Mutations in a minibinder against a phage gp6-like head-tail connector protein

The target is a phage gp6-like head-tail connector protein.

Target sequence: MIDLSTVKQHCNIEIDFTDDDNLLNIYMKMAAQYVSNVTRRNLYYSTEDEDYKNDPQSLLVDELIIGAMLQLIGHWYENREAINIGNAASEIPITTNMLLQPYIIYGV

Starting binder sequence: DDYDELVNAAYKFLLNLLQRDIPFQKKKKHEALEEEGDEKKANRIQRKIDLYEEFIEEIKKKLEQ

Predicted structure:
């Protein structure tokens, strides 16, 4: 899991401000799911994970993945109070997809 | 080969994105301190700059491997 303090630093949130922790945790899970969906791979945070060793479609989280996830979380956090659930809040930053391009499995 | 080149290009793109954003964040920090007098806001901006500089160094290490 991406570190919550890293997310707060990216989002300009005081480290000791905890009011949005539950929301940020939701965004972190949504970002991981989005990355997994777009790349068609399963995310792992350690090479010591037995499931990682046995998964032919594994993706180890690196700086590209973290960068992409931070872009998503920052975007959603900035727009967290928008009533418009439509295009603005649901849009994916172009930079997110550019960072993920090398890891995408195309096909079935 | 082509896969490694695509990954390296993506890392270079991320590096450039972060490096270009740092002057913008430093300008925002300066404005927070000098124009708004908001030291807490400036400190939050500095923490973001610190994160980005750490991230830049990790990316550089990755590219040198």
């Amino acid at each position: 899991m991406i570190d919550l303090s890293t997310v707060k630093q990216h989002c300009n949130i005081e480290i000791d401000f905890t009011d949005d922790d539950n929301l940020l945790n939701i965004y972190m899970k949504m970002a991981a799911q989005y990355v997994s969906n777009v790349t068609r791979r399963n995310l792992y945070y350690s090479t010591e994970d037995e499931d990682y060793k046995n998964d032919p479609q594994s993706l180890l989280v690196d700086e590209l993945i973290i960068g992409a996830m931070l872009q998503l979380i920052g975007h959603w956090y900035e727009n967290r109070e928008a009533i418009n659930i439509g295009n603005a809040a649901s849009e994916i930053p172009i930079t997110t997809n550019m960072l993920l391009q090398p890891y995408i499995i195309y096909g079935v | 080969d082509d896969y490694d080149e695509l990954v390296n290009a993506a890392y270079k793109f991320l590096l450039n994105l972060l490096q270009r954003d740092i002057p913008f964040q430093k300008k925002k920090k300066h404005e927070a301190l000098e124009e708004e007098g908001d030291e807490k806001k400036a400190n939050r901006i500095q923490r973001k700059i610190d994160l980005y500089e750490e991230f830049i160094e990790e990316i550089k290490k990755k590219l040198e491997q």

All structures and binding effects described here come from computational prediction, not from measurement.

The first candidate, Y11H in the binder's first helix, leaves predicted binding about the same as in the starting sequence, which remains the working design. Binder Tyr11 hydrogen-bonds to target Asp62 and Glu63 and rests against Glu63 and Leu64. Histidine keeps all but the Asp62 bond, so a smaller polar ring appears adequate.

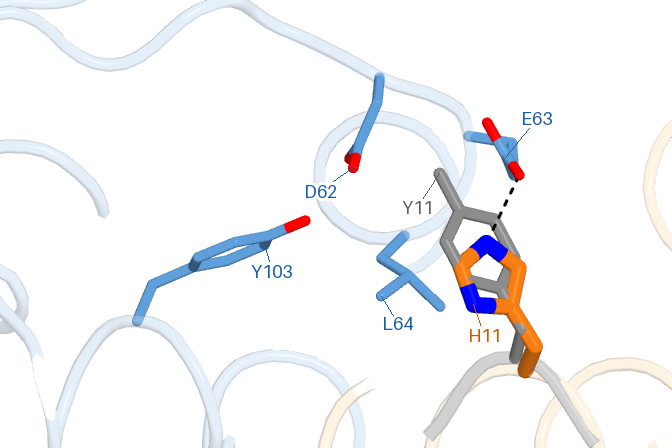
Y11H beside target Asp62, Glu63, Leu64 and Tyr103, with the old side chain gray, the new one orange and target residues blue. Throughout, dashed lines are the polar contacts of just the one model drawn; the discussion ignores those that don't recur across predictions.

K48E, in the second helix, is strongly disfavored by the calculation. Binder Lys48 lies against target His10 and hydrogen-bonds to its backbone, whereas the variant cannot be placed reliably on the target. Glutamate reverses the charge and cannot donate a hydrogen bond, and either change could matter.

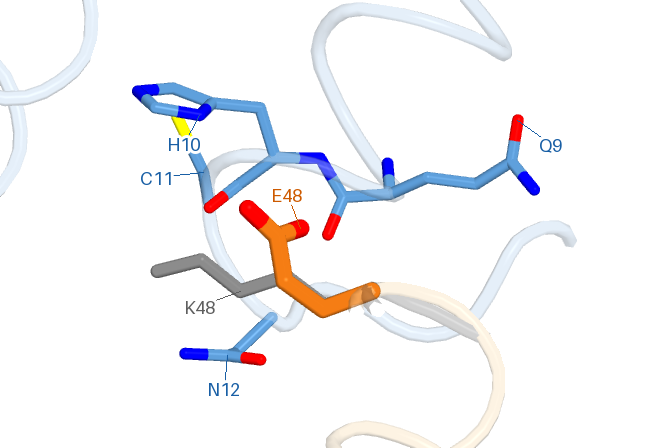
K48E laid onto the earlier design's pose, near target Gln9, His10, Cys11 and Asn12.

The second-helix mutation I45L makes little difference to the prediction and is not kept. Isoleucine and leucine both only graze target Asn12, so this exchange of similar hydrophobic side chains has little to alter.

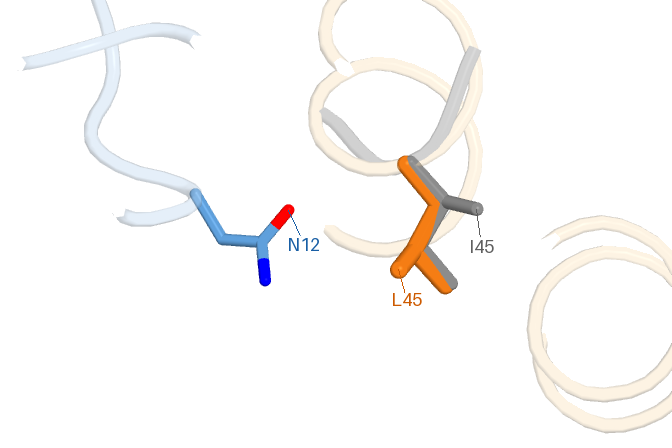
I45L next to target Asn12.

With Y52L, the candidate is a much poorer predicted binder. Tyr52, in the binder's second helix, hydrogen-bonds to target His10, and the leucine variant yields no dependable model of the complex. Leucine lacks both the hydroxyl and the aromatic ring, so their contributions cannot be separated.

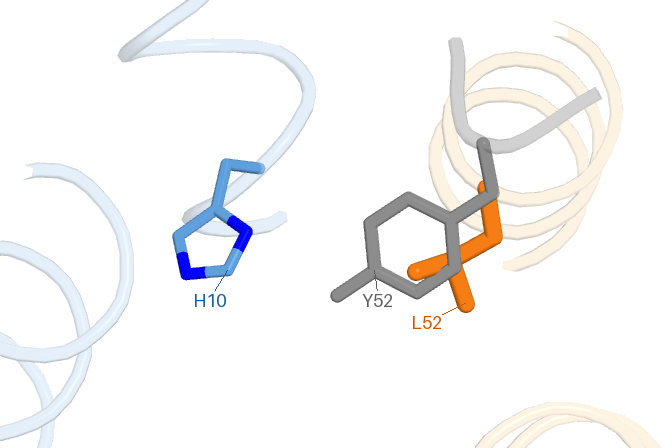
Y52L next to target His10.

R44S is roughly neutral in the calculation and is not adopted. Arg44, in the binder's second helix, lies along target Asn12, Ile13 and Glu14, with a hydrogen bond to the Asn12 backbone and a salt bridge to Glu14. Serine retains only contact with Asn12. The lost interactions look substantial but seem to contribute little, perhaps because water competes well for polar groups on this target loop.

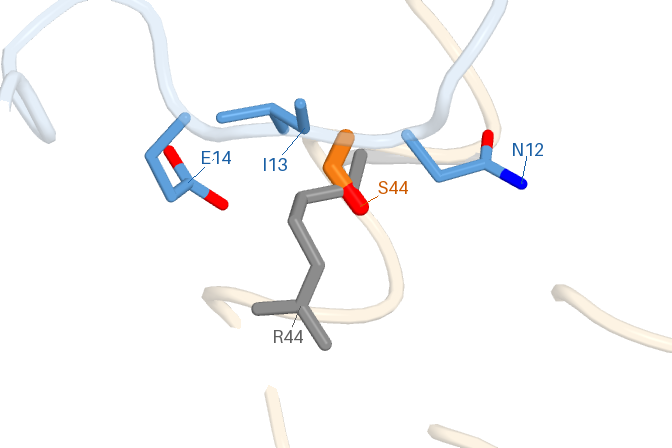
R44S beside target Asn12, Ile13 and Glu14.

The calculation heavily disfavors K48N. The binder's Lys48 contacts with target His10 again give way to an uncertain binding arrangement. Since asparagine is neutral, an introduced negative charge cannot be the whole explanation at this position; the reach or positive charge of lysine probably matters.

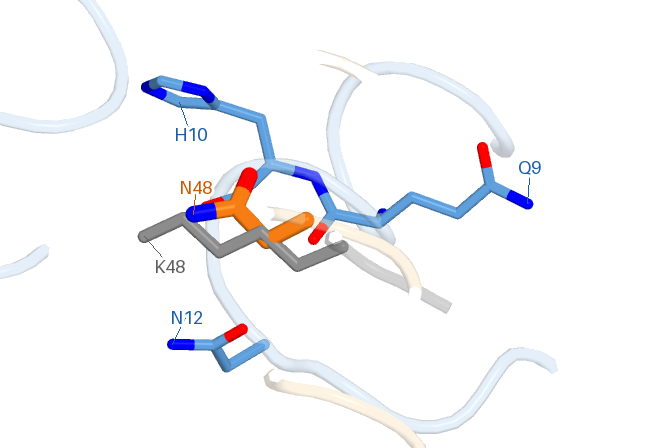
K48N near target Gln9, His10 and Asn12.

Y11V gives a far poorer predicted binder, with no trustworthy placement on the target. Unlike tyrosine or histidine at binder position 11, valine cannot hydrogen-bond through its side chain to target Asp62 or Glu63. A short, nonpolar residue probably suits this acidic patch badly, and its branching is also less favorable in a helix.

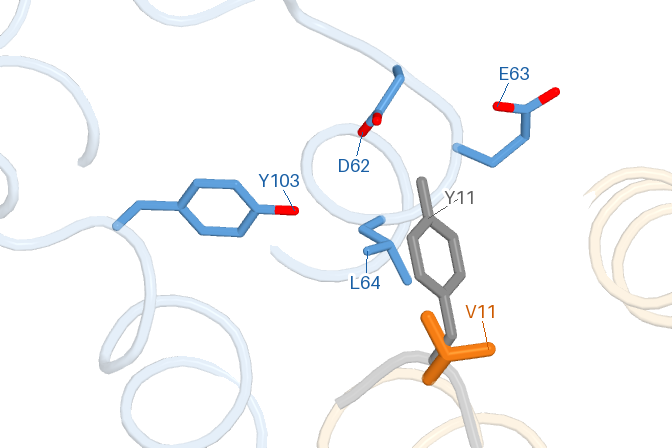
Y11V near target Asp62, Glu63, Leu64 and Tyr103.

L6R, in the first helix, is favored by the calculation, and this candidate becomes the working design. Binder Leu6 sits against target Pro102, which arginine only brushes in this model. The contacts do not explain the gain, although a charged side chain may suit a partly exposed position better than leucine.

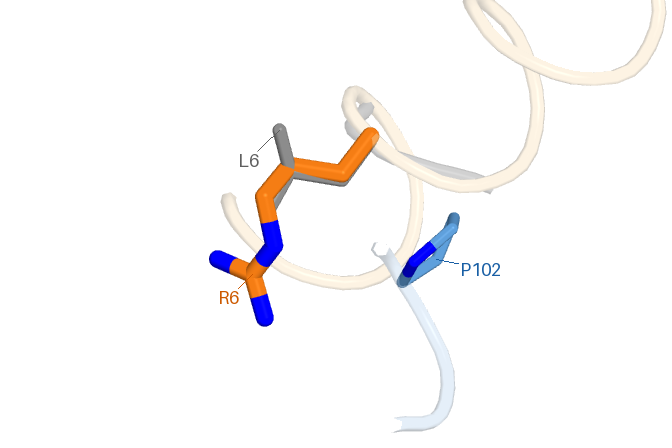
L6R next to target Pro102.

The second-helix mutation F55G is strongly disfavored in the prediction. Binder Phe55 covers target Glu63, Ile66 and Gly67, and without it the complex cannot be modelled with confidence. Glycine removes the whole side chain and tends to weaken helices, so both packing and folding may suffer.

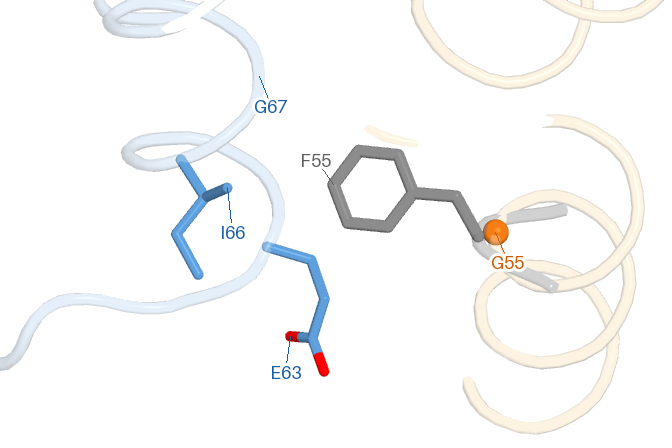
F55G beside target Glu63, Ile66 and Gly67.

For L17Y, in the first helix, predicted binding is essentially unchanged. In the working design, binder Leu17 has only slight contact with target Gln71, while tyrosine hydrogen-bonds to Gln71 and lies against both it and Thr95. The added contacts bring no clear benefit, and leucine stays.

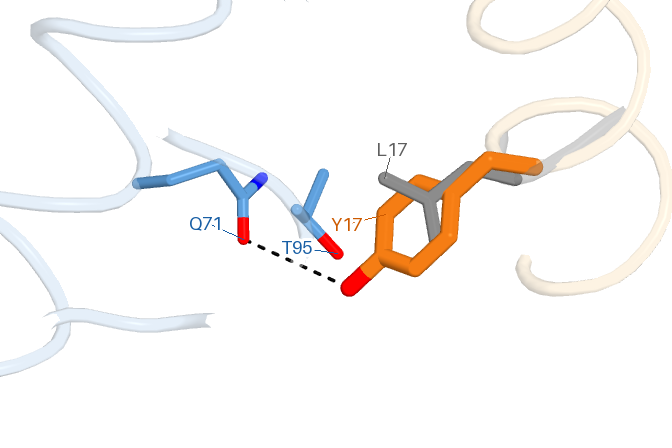
L17Y beside target Gln71 and Thr95.

F55L produces a poorer predicted binder, though the loss is smaller than with glycine. Where binder Phe55 covers target Glu63, Ile66 and Gly67, leucine only skims Glu63 and Leu70. Binder Tyr11 and Lys62 also lose packing against target Glu63, while binder Arg47 gains a backbone hydrogen bond with target Gln9. The order of phenylalanine, leucine and glycine suggests that this site rewards a large, flat hydrophobic side chain.

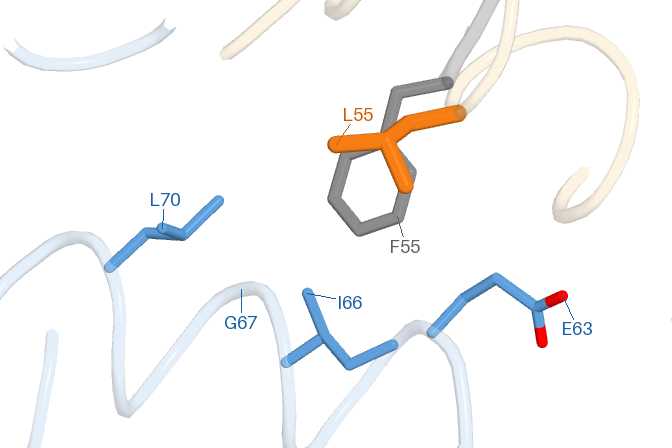
F55L near target Glu63, Ile66, Gly67 and Leu70.

E53K has no clear effect on the calculation and is not retained. Neither residue at this position in the binder's second helix makes lasting contact with the target, which probably explains why reversing the charge is tolerated.

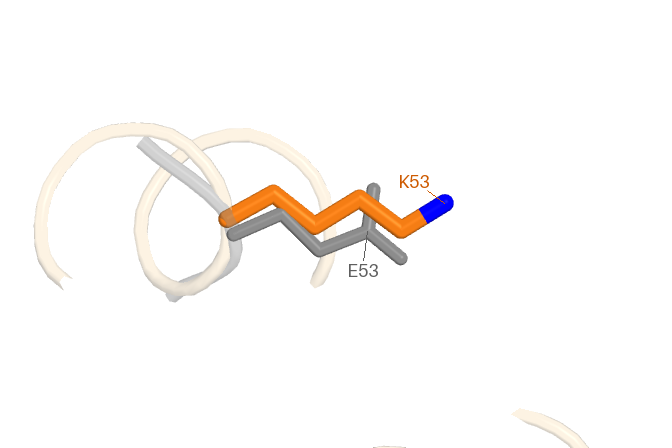
E53K, with no target residue close enough to be drawn.

The candidate with L18Y, in the first helix, is a better predicted binder and becomes the working design, now carrying L6R and L18Y. Binder Leu18 has no steady contact with the target, and tyrosine reaches Gly67 and Leu70 only lightly. Nearby, however, binder Ala10, Leu14 and Phe55 gain packing against target Leu99, Gly67 and Leu70, respectively. Binder Tyr11 loses its hydrogen bond to target Glu63, and binder Arg44 and Phe55 lose packing with target Asn12 and Glu63. The benefit may come from a closer overall hydrophobic fit more than from the tyrosine's own contacts.

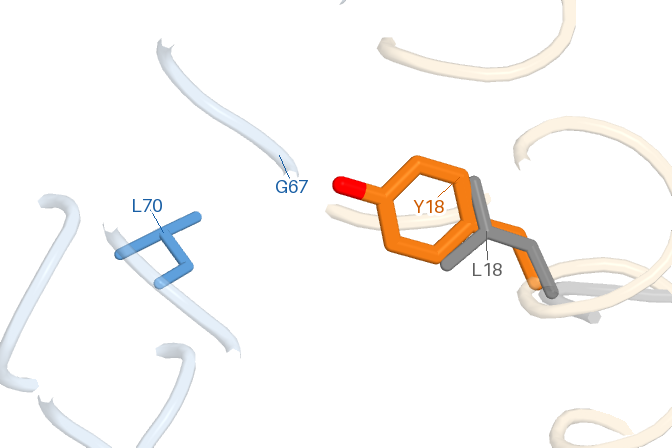
L18Y beside target Gly67 and Leu70.

K62L, late in the second helix, is disfavored by a wide margin in the calculation. Binder Lys62 forms a salt bridge with target Glu63, whereas leucine hardly meets that residue. New contact between binder Val7 and target Tyr103 does not compensate. Unlike the salt bridge from binder Arg44, this charge pair appears important.

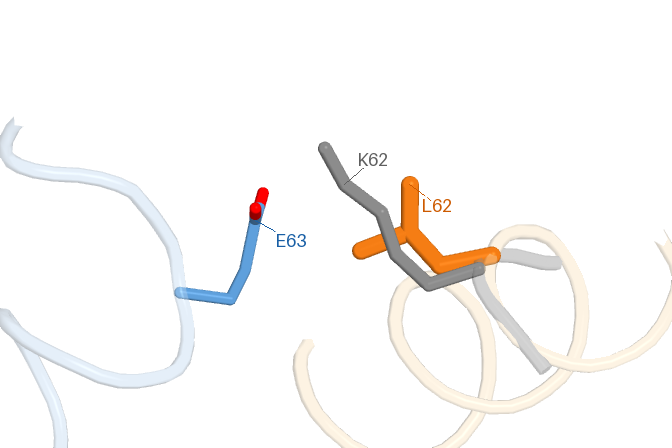
K62L next to target Glu63.

With K48R, the prediction stays about level, and lysine is retained. Arginine preserves both the packing against target His10 and the hydrogen bond to its backbone. Binder Arg44 regains packing with target Asn12, while binder Tyr52 loses packing with target His10. Set against glutamate and asparagine, this result suggests that binder position 48 needs a long, positively charged hydrogen-bond donor.

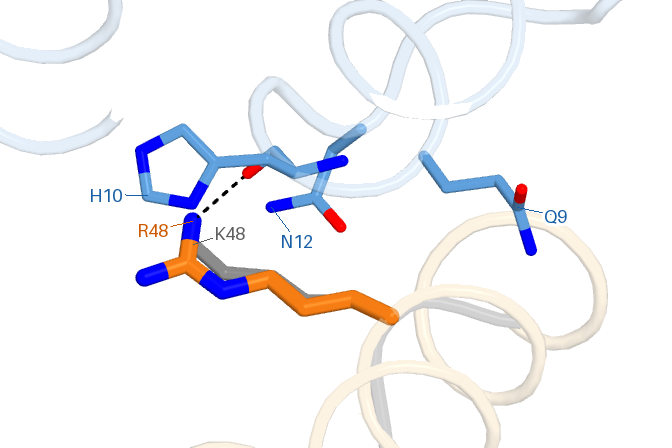
K48R near target Gln9, His10 and Asn12.

Y11R is favored by the calculation and joins L6R and L18Y in the working design. Before this mutation, binder Tyr11 hydrogen-bonds to target Asp62 and rests against Glu63 and Leu64. Arginine trades these contacts for salt bridges to both Asp62 and Glu63, while binder Val7 and Arg44 gain packing with target Tyr103 and Asn12. Charge complementarity is the likely cause, consistent with the earlier tolerance of polar histidine and the large penalty for valine.

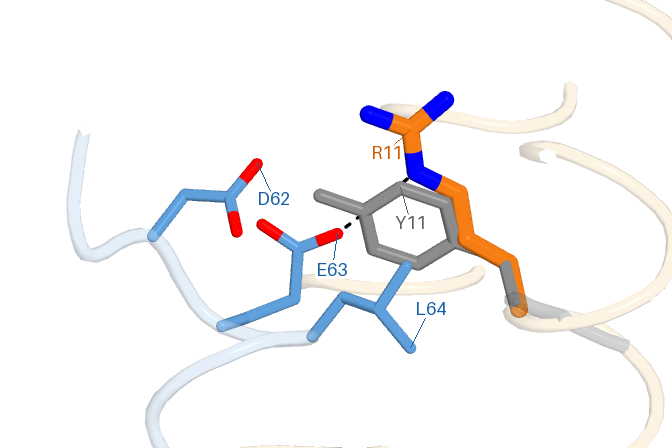
Y11R beside target Asp62, Glu63 and Leu64.

The first-helix mutation Q25N yields a poorer predicted binder. Neither side chain has a persistent target contact, and the only interface change is added packing between binder Lys62 and target Glu63. The contacts do not account for the loss; asparagine's weaker preference for helices is one possible reason.

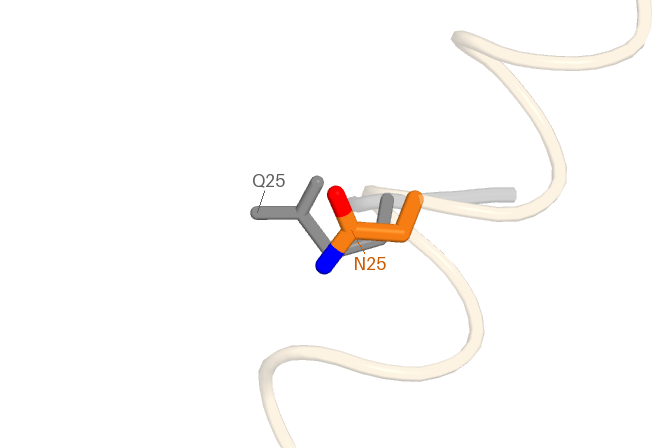
Q25N, with no target residue near enough to appear.

Predicted binding is largely unaffected by N43G, which is not kept. This position in the binder's second helix makes no steady target contact with either residue, and any cost of putting glycine in the helix is not apparent.

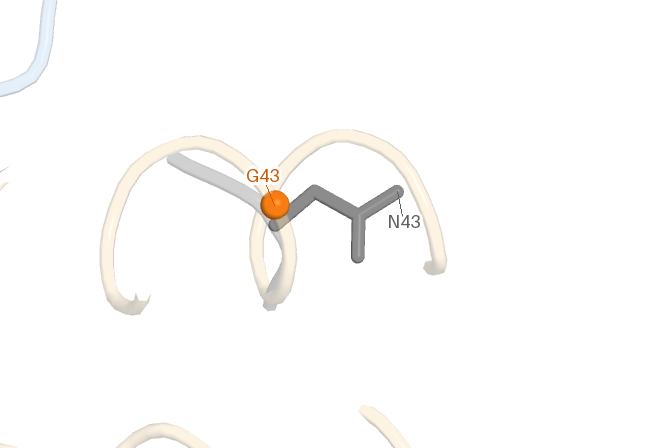
N43G, with no target residue within drawing range.

The calculation disfavors D2L, in the loop at the binder's N-terminus. Binder Asp2 hydrogen-bonds to target Tyr106, whereas leucine makes no lasting contact. Binder Arg11 also loses its salt bridge to target Asp62, and binder Val7 and Ala10 lose packing with target Tyr103 and Leu99. Binder Leu17 and Lys62 gain contact with target Gln71 and Glu63, but the pattern suggests that aspartate helps seat the first helix.

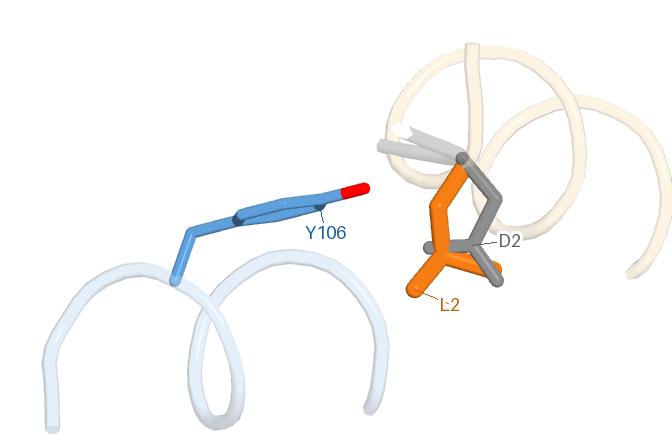
D2L next to target Tyr106.

The best design overall carries L6R, L18Y and Y11R. It is a far better predicted binder than the starting sequence, and its interface is modelled with confidence.

Final binder sequence: DDYDERVNAARKFLLNLYQRDIPFQKKKKHEALEEEGDEKKANRIQRKIDLYEEFIEEIKKKLEQ

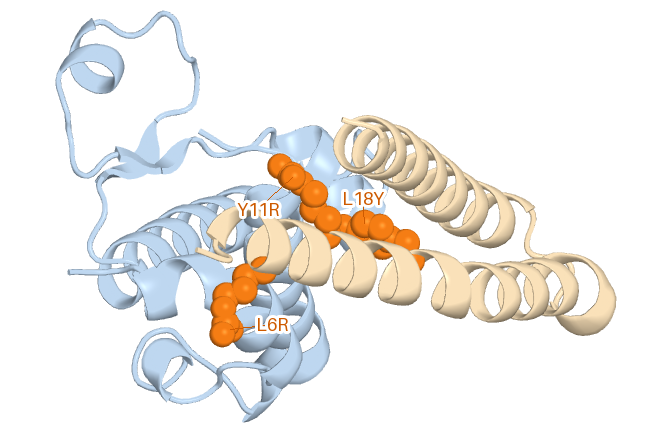
The final complex, with the target pale blue, the binder pale orange and side chains that differ from the start shown as orange spheres.

The predictions favor a binder that presents positive charge to target Asp62 and Glu63, through arginine at binder position 11 and lysine at 62. At target His10, they favor lysine or arginine at binder position 48 and tyrosine at 52. Binder position 55 does best with the large hydrophobic ring of phenylalanine, which lies against target Leu70 in the final model, with tyrosine preferred to leucine at binder position 18.

Along the first helix, binder Ala10, Phe13 and Leu14 together cover target Leu64, Gly67, Thr95, Met98, Leu99 and Pro102, although these positions are untested. Arginine is preferred to leucine at binder position 6, where it ends up against target Pro102, Ile105 and Tyr106, and binder Asp2 supplies a hydrogen bond to target Tyr106.

The calculations argue against the nonpolar replacements tried at binder positions 2, 11 and 62, short or acidic residues at 48, loss of the aromatic side chains at 52 and 55, and asparagine at 25. Binder positions 17, 43, 44, 45 and 53 tolerate the mutations tried, even where contacts are added or removed.